# Side chains at the interface of a minibinder and a cytochrome c biogenesis protein

The surface this binder covers combines a helical stretch bearing leucines and phenylalanines with loops that present proline, valine, aromatic rings and several charged side chains. It belongs to the cytochrome c biogenesis protein of Variovorax paradoxus.

Target sequence: MMLQRLAKGIQSPLCKRFARRQILTAVAGSFISWTAVHKPACAESLLETFFKRRAADDFLPPEKAFRLRIFPSGRTSLTAVLEPSPGYYLYRDRIQFSVIDSPGVSIRSATLPKGEAKKDPNFGWTDVFRKTVEVPLELDRTASARKVKVRAIYQGCEEKRGVCYPPTTAEFILDLPNSS

The starting design is a helical minibinder of 64 residues: QDFEKYFDEDGNARPEYPEDVLQMYLKLQLFLKETAGGGISPEERAELKEIYPFMFDALMRAQQ

Here is the predicted structure of the unmutated complex.
Amino acid sequence: MMLQRLAKGIQSPLCKRFARRQILTAVAGSFISWTAVHKPACAESLLETFFKRRAADDFLPPEKAFRLRIFPSGRTSLTAVLEPSPGYYLYRDRIQFSVIDSPGVSIRSATLPKGEAKKDPNFGWTDVFRKTVEVPLELDRTASARKVKVRAIYQGCEEKRGVCYPPTTAEFILDLPNSS
Amino acid sequence: QDFEKYFDEDGNARPEYPEDVLQMYLKLQLFLKETAGGGISPEERAELKEIYPFMFDALMRAQQ
């Protein structure tokens, strides 16, 4: 019995591997009715047990953990406002803005303020934002441009549990003020 | 659970992923941190990588 011989410390992946193997071979036909009846109650994988015990410990969705707003702040300027929730922080060096699908508009500069230096378990010494940060975006804009689509990419972590979100992308369509 | 369709080859999340996929990604990080050094052997880590290769790679990039 392979599970018994691998019992110490290797239960969750091997149990899922056996279940994955049985699902793959069930396409061969003769095992489908057998596997449907005899689904093994392996000591549910470490991962499945962990998720069941942690179901009430959900993380904030990224739009609540890291609130982002972008608005026009002048004829050729936008302001992006990033607000990490309490207990969250953003990596300064992982914040990026770009213009997409917007003829006649480009970003000339995005000015990130100075962050706080942090010895981060994931990236070593890095600059972070724990408080609201405003980022002026200066645009190059032709007189005929009336709209801009801005793409923002950002990444942050929850500090208490030390868990980092994947990079998050948000897109904004904004009306540009008249160039007169 | 087909996690790989929500992450690119560099480990970046694609623009739209379900909330349960995000929760699984974050909770797997916590699981790995709680089991590091004592809870999961190098052999078990290698087998997790074999079973969930895109999620494992994404987690490694997020922690580098």

Each step makes one or more replacements in the best design so far. All structures and changes in binding are computed predictions, and none has been checked by measurement.

## 1. E44Q

The binder's E44, in helix 3, has no lasting contact with the target. Is E44Q an upgrade?

No, it is predicted to be more of a sidegrade and is not kept. The glutamine only grazes target L46. Elsewhere, binder A13 gains hydrogen bonds to target P167 and T169, without evident benefit.

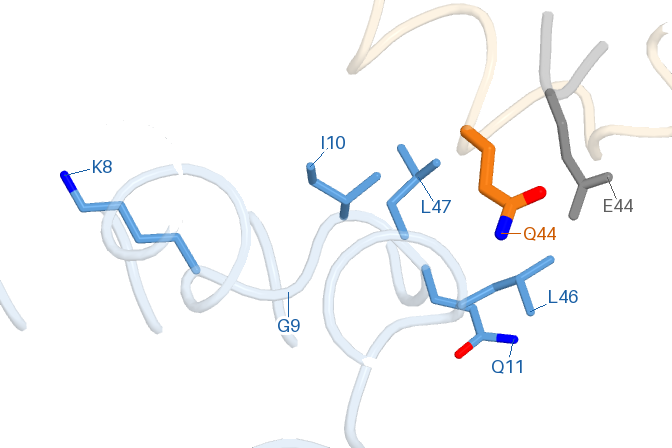
E44Q, with the old side chain in grey, the new one in orange, and target residues including Q11, L46 and L47 in blue. Each close-up shows one of several predicted models, with close polar atoms joined by dashes; the text goes by what most predictions agree on, which may be fewer bonds.

## 2. F7V

The binder's F7 lies in a loop and brushes target P166. Does F7V compromise binding?

No, in the prediction it matches the starting design, which stays. The valine makes no steady contact, the binder shifts, and its L28 leaves target F51. The ring's light touch probably contributes little.

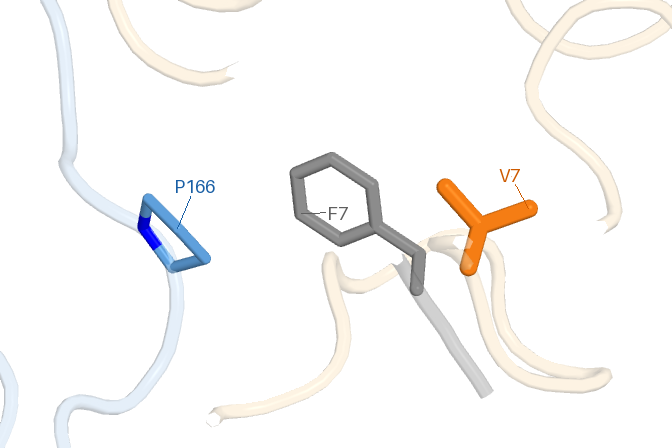
F7V, shown with target P166.

## 3. K27V

In helix 2, binder K27 lies against target F51, R54 and F59, hydrogen-bonds to the R54 backbone and forms a salt bridge with target D58. Would the K27V variant bind more weakly or more strongly?

Far more weakly, the prediction says, so K27 stays. The variant cannot be placed reliably on the target, leaving its contacts unknown. Lysine offers a long hydrocarbon stem to aromatic rings and a positive tip to aspartate, and short, uncharged valine probably fills neither role.

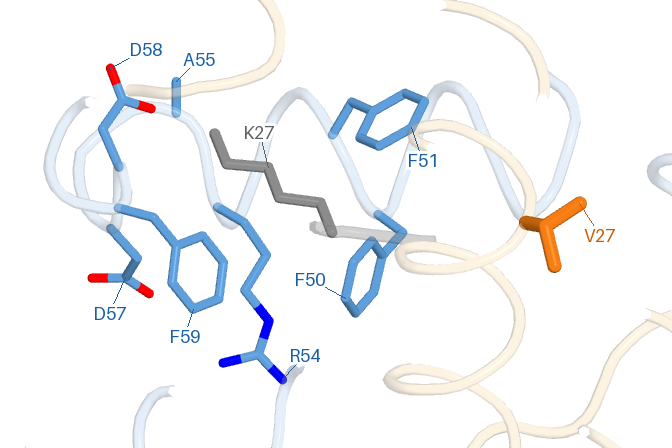
K27V laid onto the earlier design's pose, with target residues including F51, R54, D58 and F59.

## 4. L30W

Binder L30, also in helix 2, rests on target F50, R161 and V163. What does L30W do to target engagement?

Engagement is predicted to strengthen, and L30W is carried forward. Tryptophan keeps those partners and also reaches target F51, R54 and A56. The binder shifts, bringing its E34 against target F50 while its K27 loses the backbone hydrogen bond. The broad ring plausibly fills space that leucine leaves open in this pose.

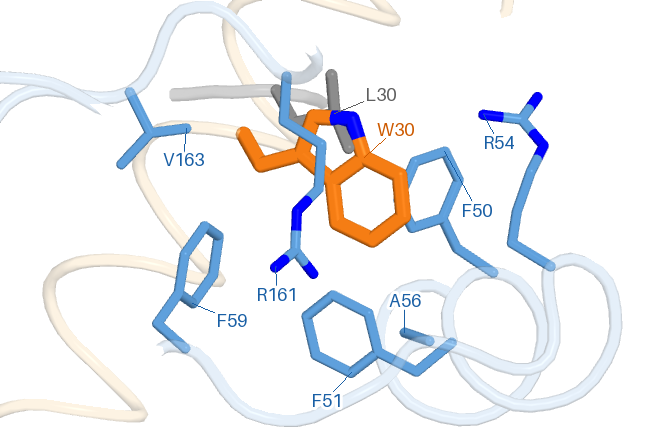
L30W among target residues including F50, F51, R54, R161 and V163.

## 5. E50A

Binder E50, in helix 3, forms a salt bridge with target R20. Does E50A favour binding or disfavour it?

Neither, by the prediction, and it is not adopted here. Alanine gives up the bridge and just skims target L14. Exposed salt bridges often earn little because water competes for both charges, which may apply here.

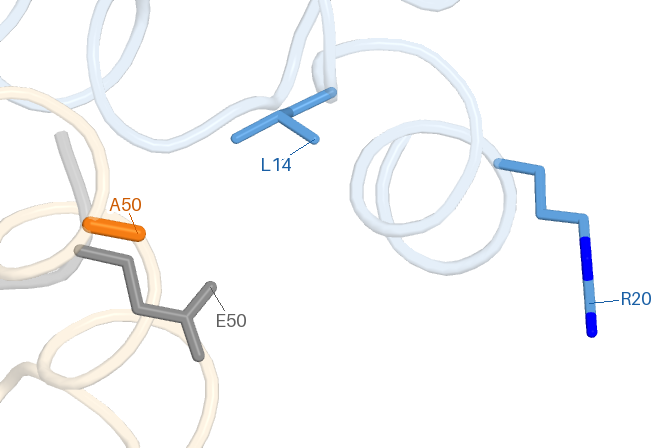
E50A, shown with target L14 and R20.

## 6. Y25P+E44S

Binder Y25, in helix 2, sits against target P166, while binder E44 lightly touches target A43 and L46. Is Y25P+E44S an upgrade?

No, it is a large predicted downgrade, and both replacements are dropped. No trustworthy bound arrangement emerges. Proline is a reasonable suspect, since it removes an aromatic contact and tends to break helices, but neither replacement is tested alone.

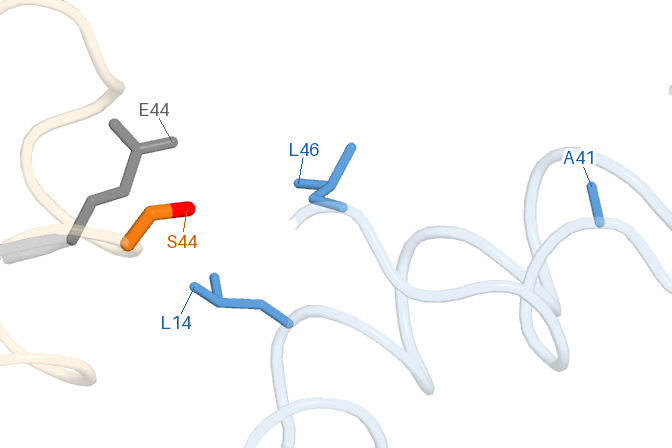
E44S, shown with target L14, A41 and L46.

## 7. Q1R+Q23K

The binder's terminal Q1 has no steady partner. Its Q23, in helix 2, lies against target D58 and F59 and hydrogen-bonds to the F59 backbone. Does Q1R+Q23K compromise binding?

Yes, predicted binding suffers, and the pair is discarded. Binder R1 finds no partner, and K23 only grazes target D57 and F59, without the hydrogen bond. As the pose shifts, binder K27 leaves target F59 and trades its salt bridge from target D58 to D57. A disturbed grip on this loop may explain the loss, though the replacements' effects cannot be separated.

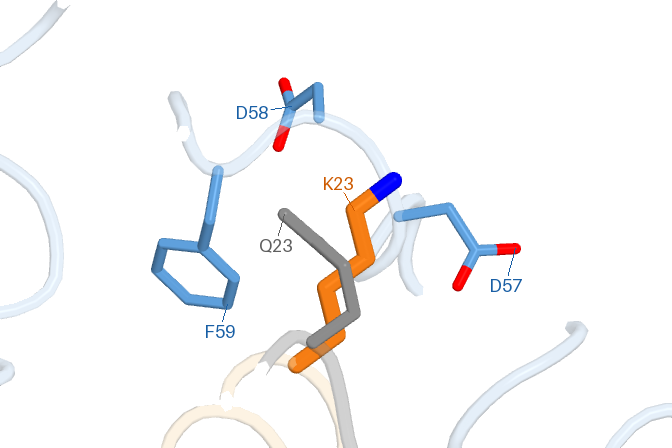
Q23K, shown with target D57, D58 and F59.

## 8. A13M

Binder A13, in a loop, touches target P166. Would the A13M variant bind more weakly than the best design so far, or more strongly?

More strongly, according to the prediction, and it is kept. Methionine also rests on P166, and binder F31 gains contact with target F51. A longer nonpolar side chain may cover the proline ring better in this pose.

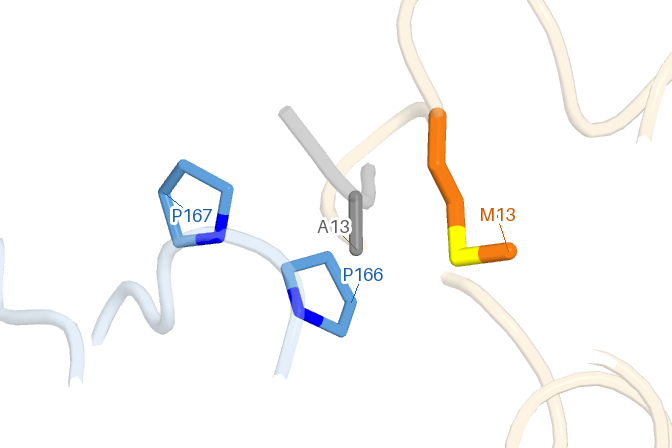
A13M, shown with target P166 and P167.

## 9. M13D

Binder M13 now lies against target P166. What consequence would M13D have for engagement?

Much weaker engagement is expected, so M13 remains. Aspartate holds no steady contact, and the binder moves, its helix 3 losing contacts with target A43 and L47. Unlike alanine or methionine, aspartate puts a charge beside a nonpolar ring, which is probably costly.

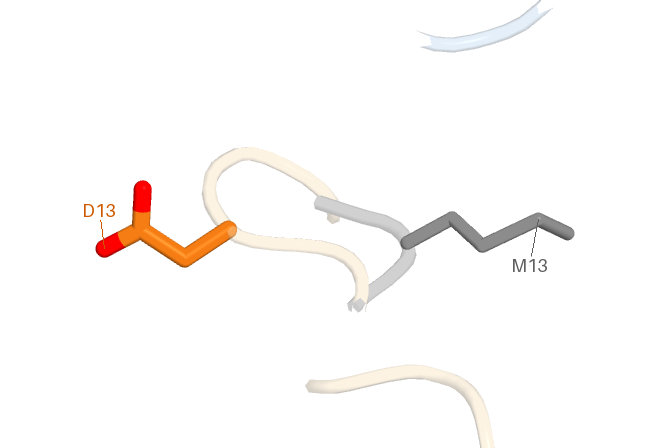
M13D, with the old binder laid onto the new pose and no target residue close enough to draw.

## 10. P18V

Binder P18, early in helix 2, has no stable contact with the target. Does P18V favour binding or disfavour it?

It favours predicted binding and is carried forward. Valine has no steady partner either, but the pose shifts. Binder M24 meets target F51 and binder K27 meets target F50, while binder M13 and Y17 leave target P166. Binder E19 also approaches the like-charged target E63. These mixed changes do not clearly explain the gain, which may be an indirect effect on the helix.

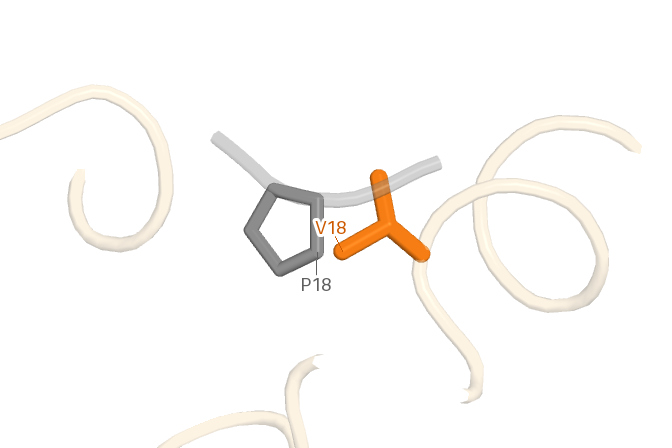
P18V, with no target residue close enough to draw.

## 11. L26I

Binder L26, in helix 2, nestles among target F59, V163 and Y165. Is L26I an upgrade?

No, it is a predicted downgrade and is set aside. Isoleucine touches the same residues, but the binder shifts: its L22 loses target Y165, although its K27 regains the hydrogen bond to target R54. Branching next to the backbone may suit both this hollow and the helix less well.

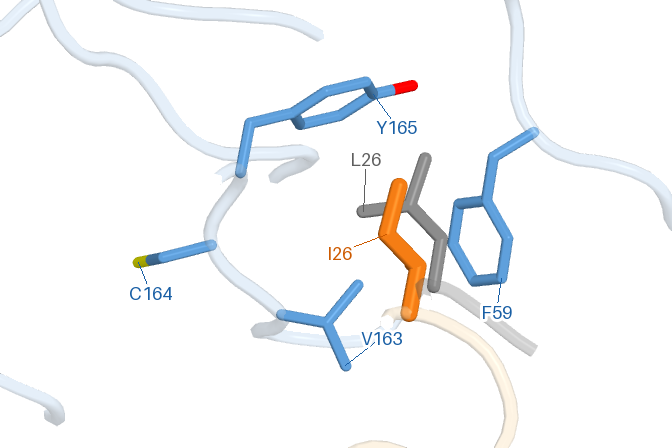
L26I, shown with target F59, V163, C164 and Y165.

## 12. L26V

Binder L26 therefore still contacts target F59, V163 and Y165. Does L26V compromise binding?

Yes, modelled binding weakens, and leucine stays. Valine keeps the same partners in a shifted pose, where binder W30 gains target F59 and binder K27 loses target F50. Valine branches as isoleucine does, so together they suggest that shape matters here as well as hydrophobicity.

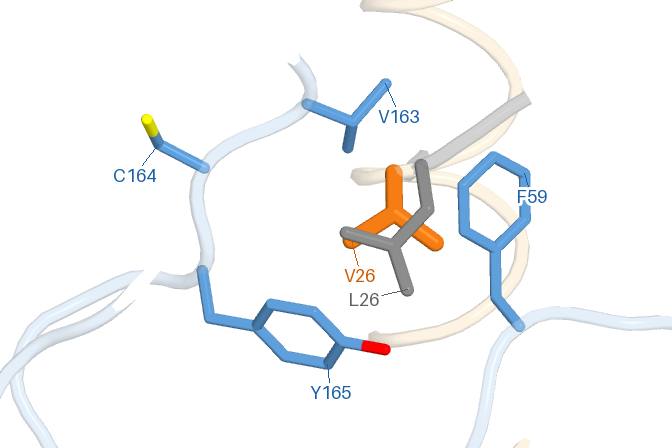
L26V, shown with target F59, V163, C164 and Y165.

## 13. F3Y

Binder F3, in helix 1, leans on target Q11 and E44. Would the F3Y variant bind more weakly or more strongly?

Probably neither: the predictions are roughly equal, and F3 stays. Tyrosine keeps target E44 but loses Q11 as the pose shifts. Its added hydroxyl appears to find no useful role.

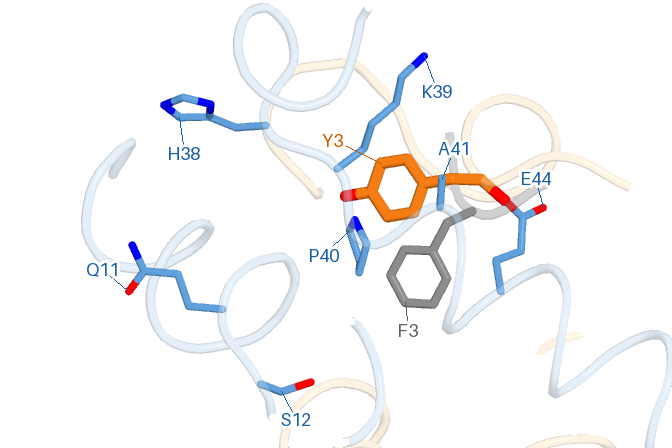
F3Y, with target residues including Q11, A41 and E44.

## 14. E50L

In the current pose, binder E50 only brushes target M2, R5 and L6. What does E50L do to engagement?

No change is predicted, and the replacement is not kept. Leucine finds no steady partner, and the binder shifts so that its K27 loses target F50. A larger nonpolar side chain seems to have nothing to grip here.

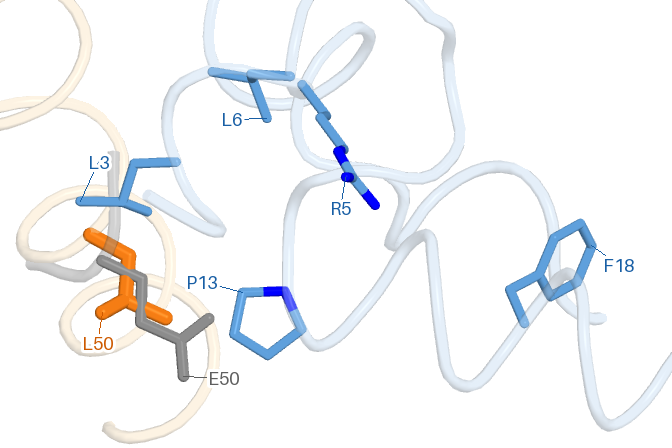
E50L, with target residues including R5, L6 and F18.

## 15. M13A+E50A

Binder M13 has had no steady contact since step 10, and binder E50 still skims target M2, R5 and L6. Does M13A+E50A favour binding or disfavour it?

The pair favours binding in the prediction and is carried forward. The pose shifts, but neither alanine steadily touches the target, so contacts do not explain the gain. Earlier, A13 trails M13 and E50A alone is neutral, which suggests that their effects depend on the surrounding design. Neither can take the credit alone.

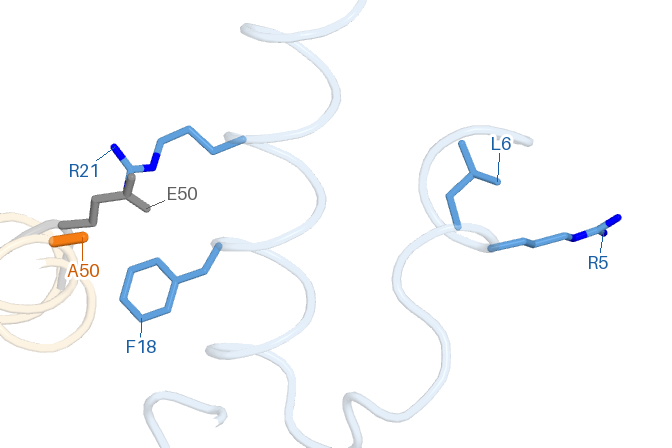
E50A, shown with target R5, L6, F18 and R21.

## 16. Q1N+W30L

The backbone of binder Q1 now hydrogen-bonds to target E44, and binder W30 rests on target R161 and V163. Is Q1N+W30L an upgrade?

No, it is a predicted sidegrade and is not adopted. Asparagine also hydrogen-bonds to target E44, and leucine contacts target F59, R161 and V163. Tryptophan no longer has the reach it shows in step 4, so its advantage may have faded, though Q1N could mask a difference.

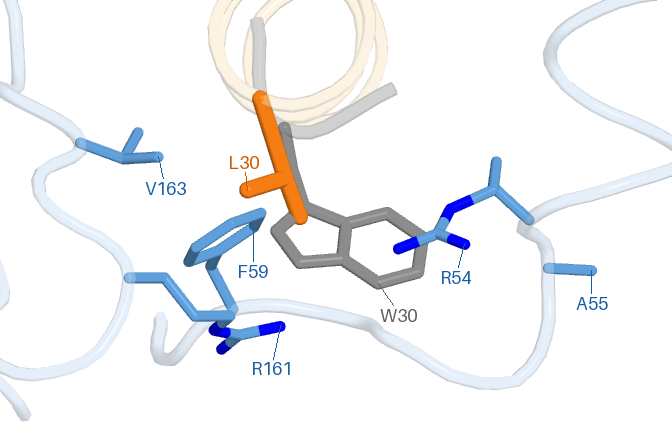
W30L, with target residues including F59, R161 and V163.

## What this target wants from a binder

The best design overall comes from step 15. It carries P18V+L30W+E50A, with position 13 back to alanine. It is predicted to bind far better than the start, and its interface is modelled with confidence.

Final sequence: QDFEKYFDEDGNARPEYVEDVLQMYLKLQWFLKETAGGGISPEERAELKAIYPFMFDALMRAQQ

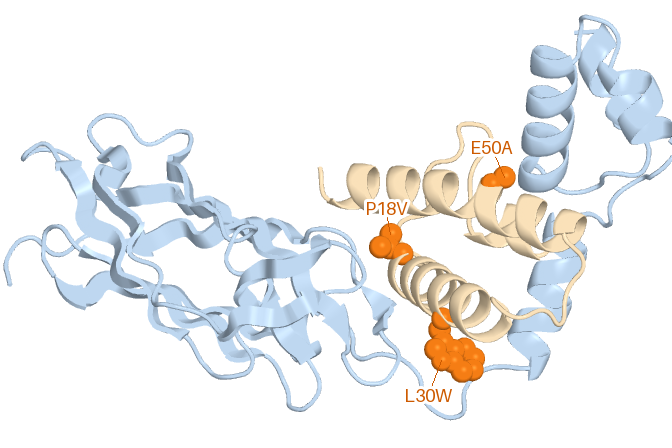
The whole final complex, with the target in pale blue, the binder in pale orange and side chains that differ from the start as orange spheres.

The predictions favour an interface carried by the binder's helix 2. Its nonpolar L22, Y25 and L26 cover the patch formed by target F59, P62, V163, Y165 and P166, with leucine preferred at 26. Binder Q23 and Q29 offer amides to the backbone of target F59 and C164, and binder K27 combines aromatic contacts with a salt bridge to target D58. Binder M24 and F31 meet target F51 and F50, while helix 3 adds nonpolar contacts with target L46, L47, P166 and P167. Several of these roles rest on modelled contacts alone.

On the binder, the predictions also favour a large hydrophobic residue at 30 and valine over proline at 18. Position 13 suits alanine or methionine depending on context, and positions 3, 7, 44 and 50 tolerate the single replacements tried. The predictions argue against valine at 27, isoleucine or valine at 26, aspartate at 13, and the pairs Y25P+E44S and Q1R+Q23K.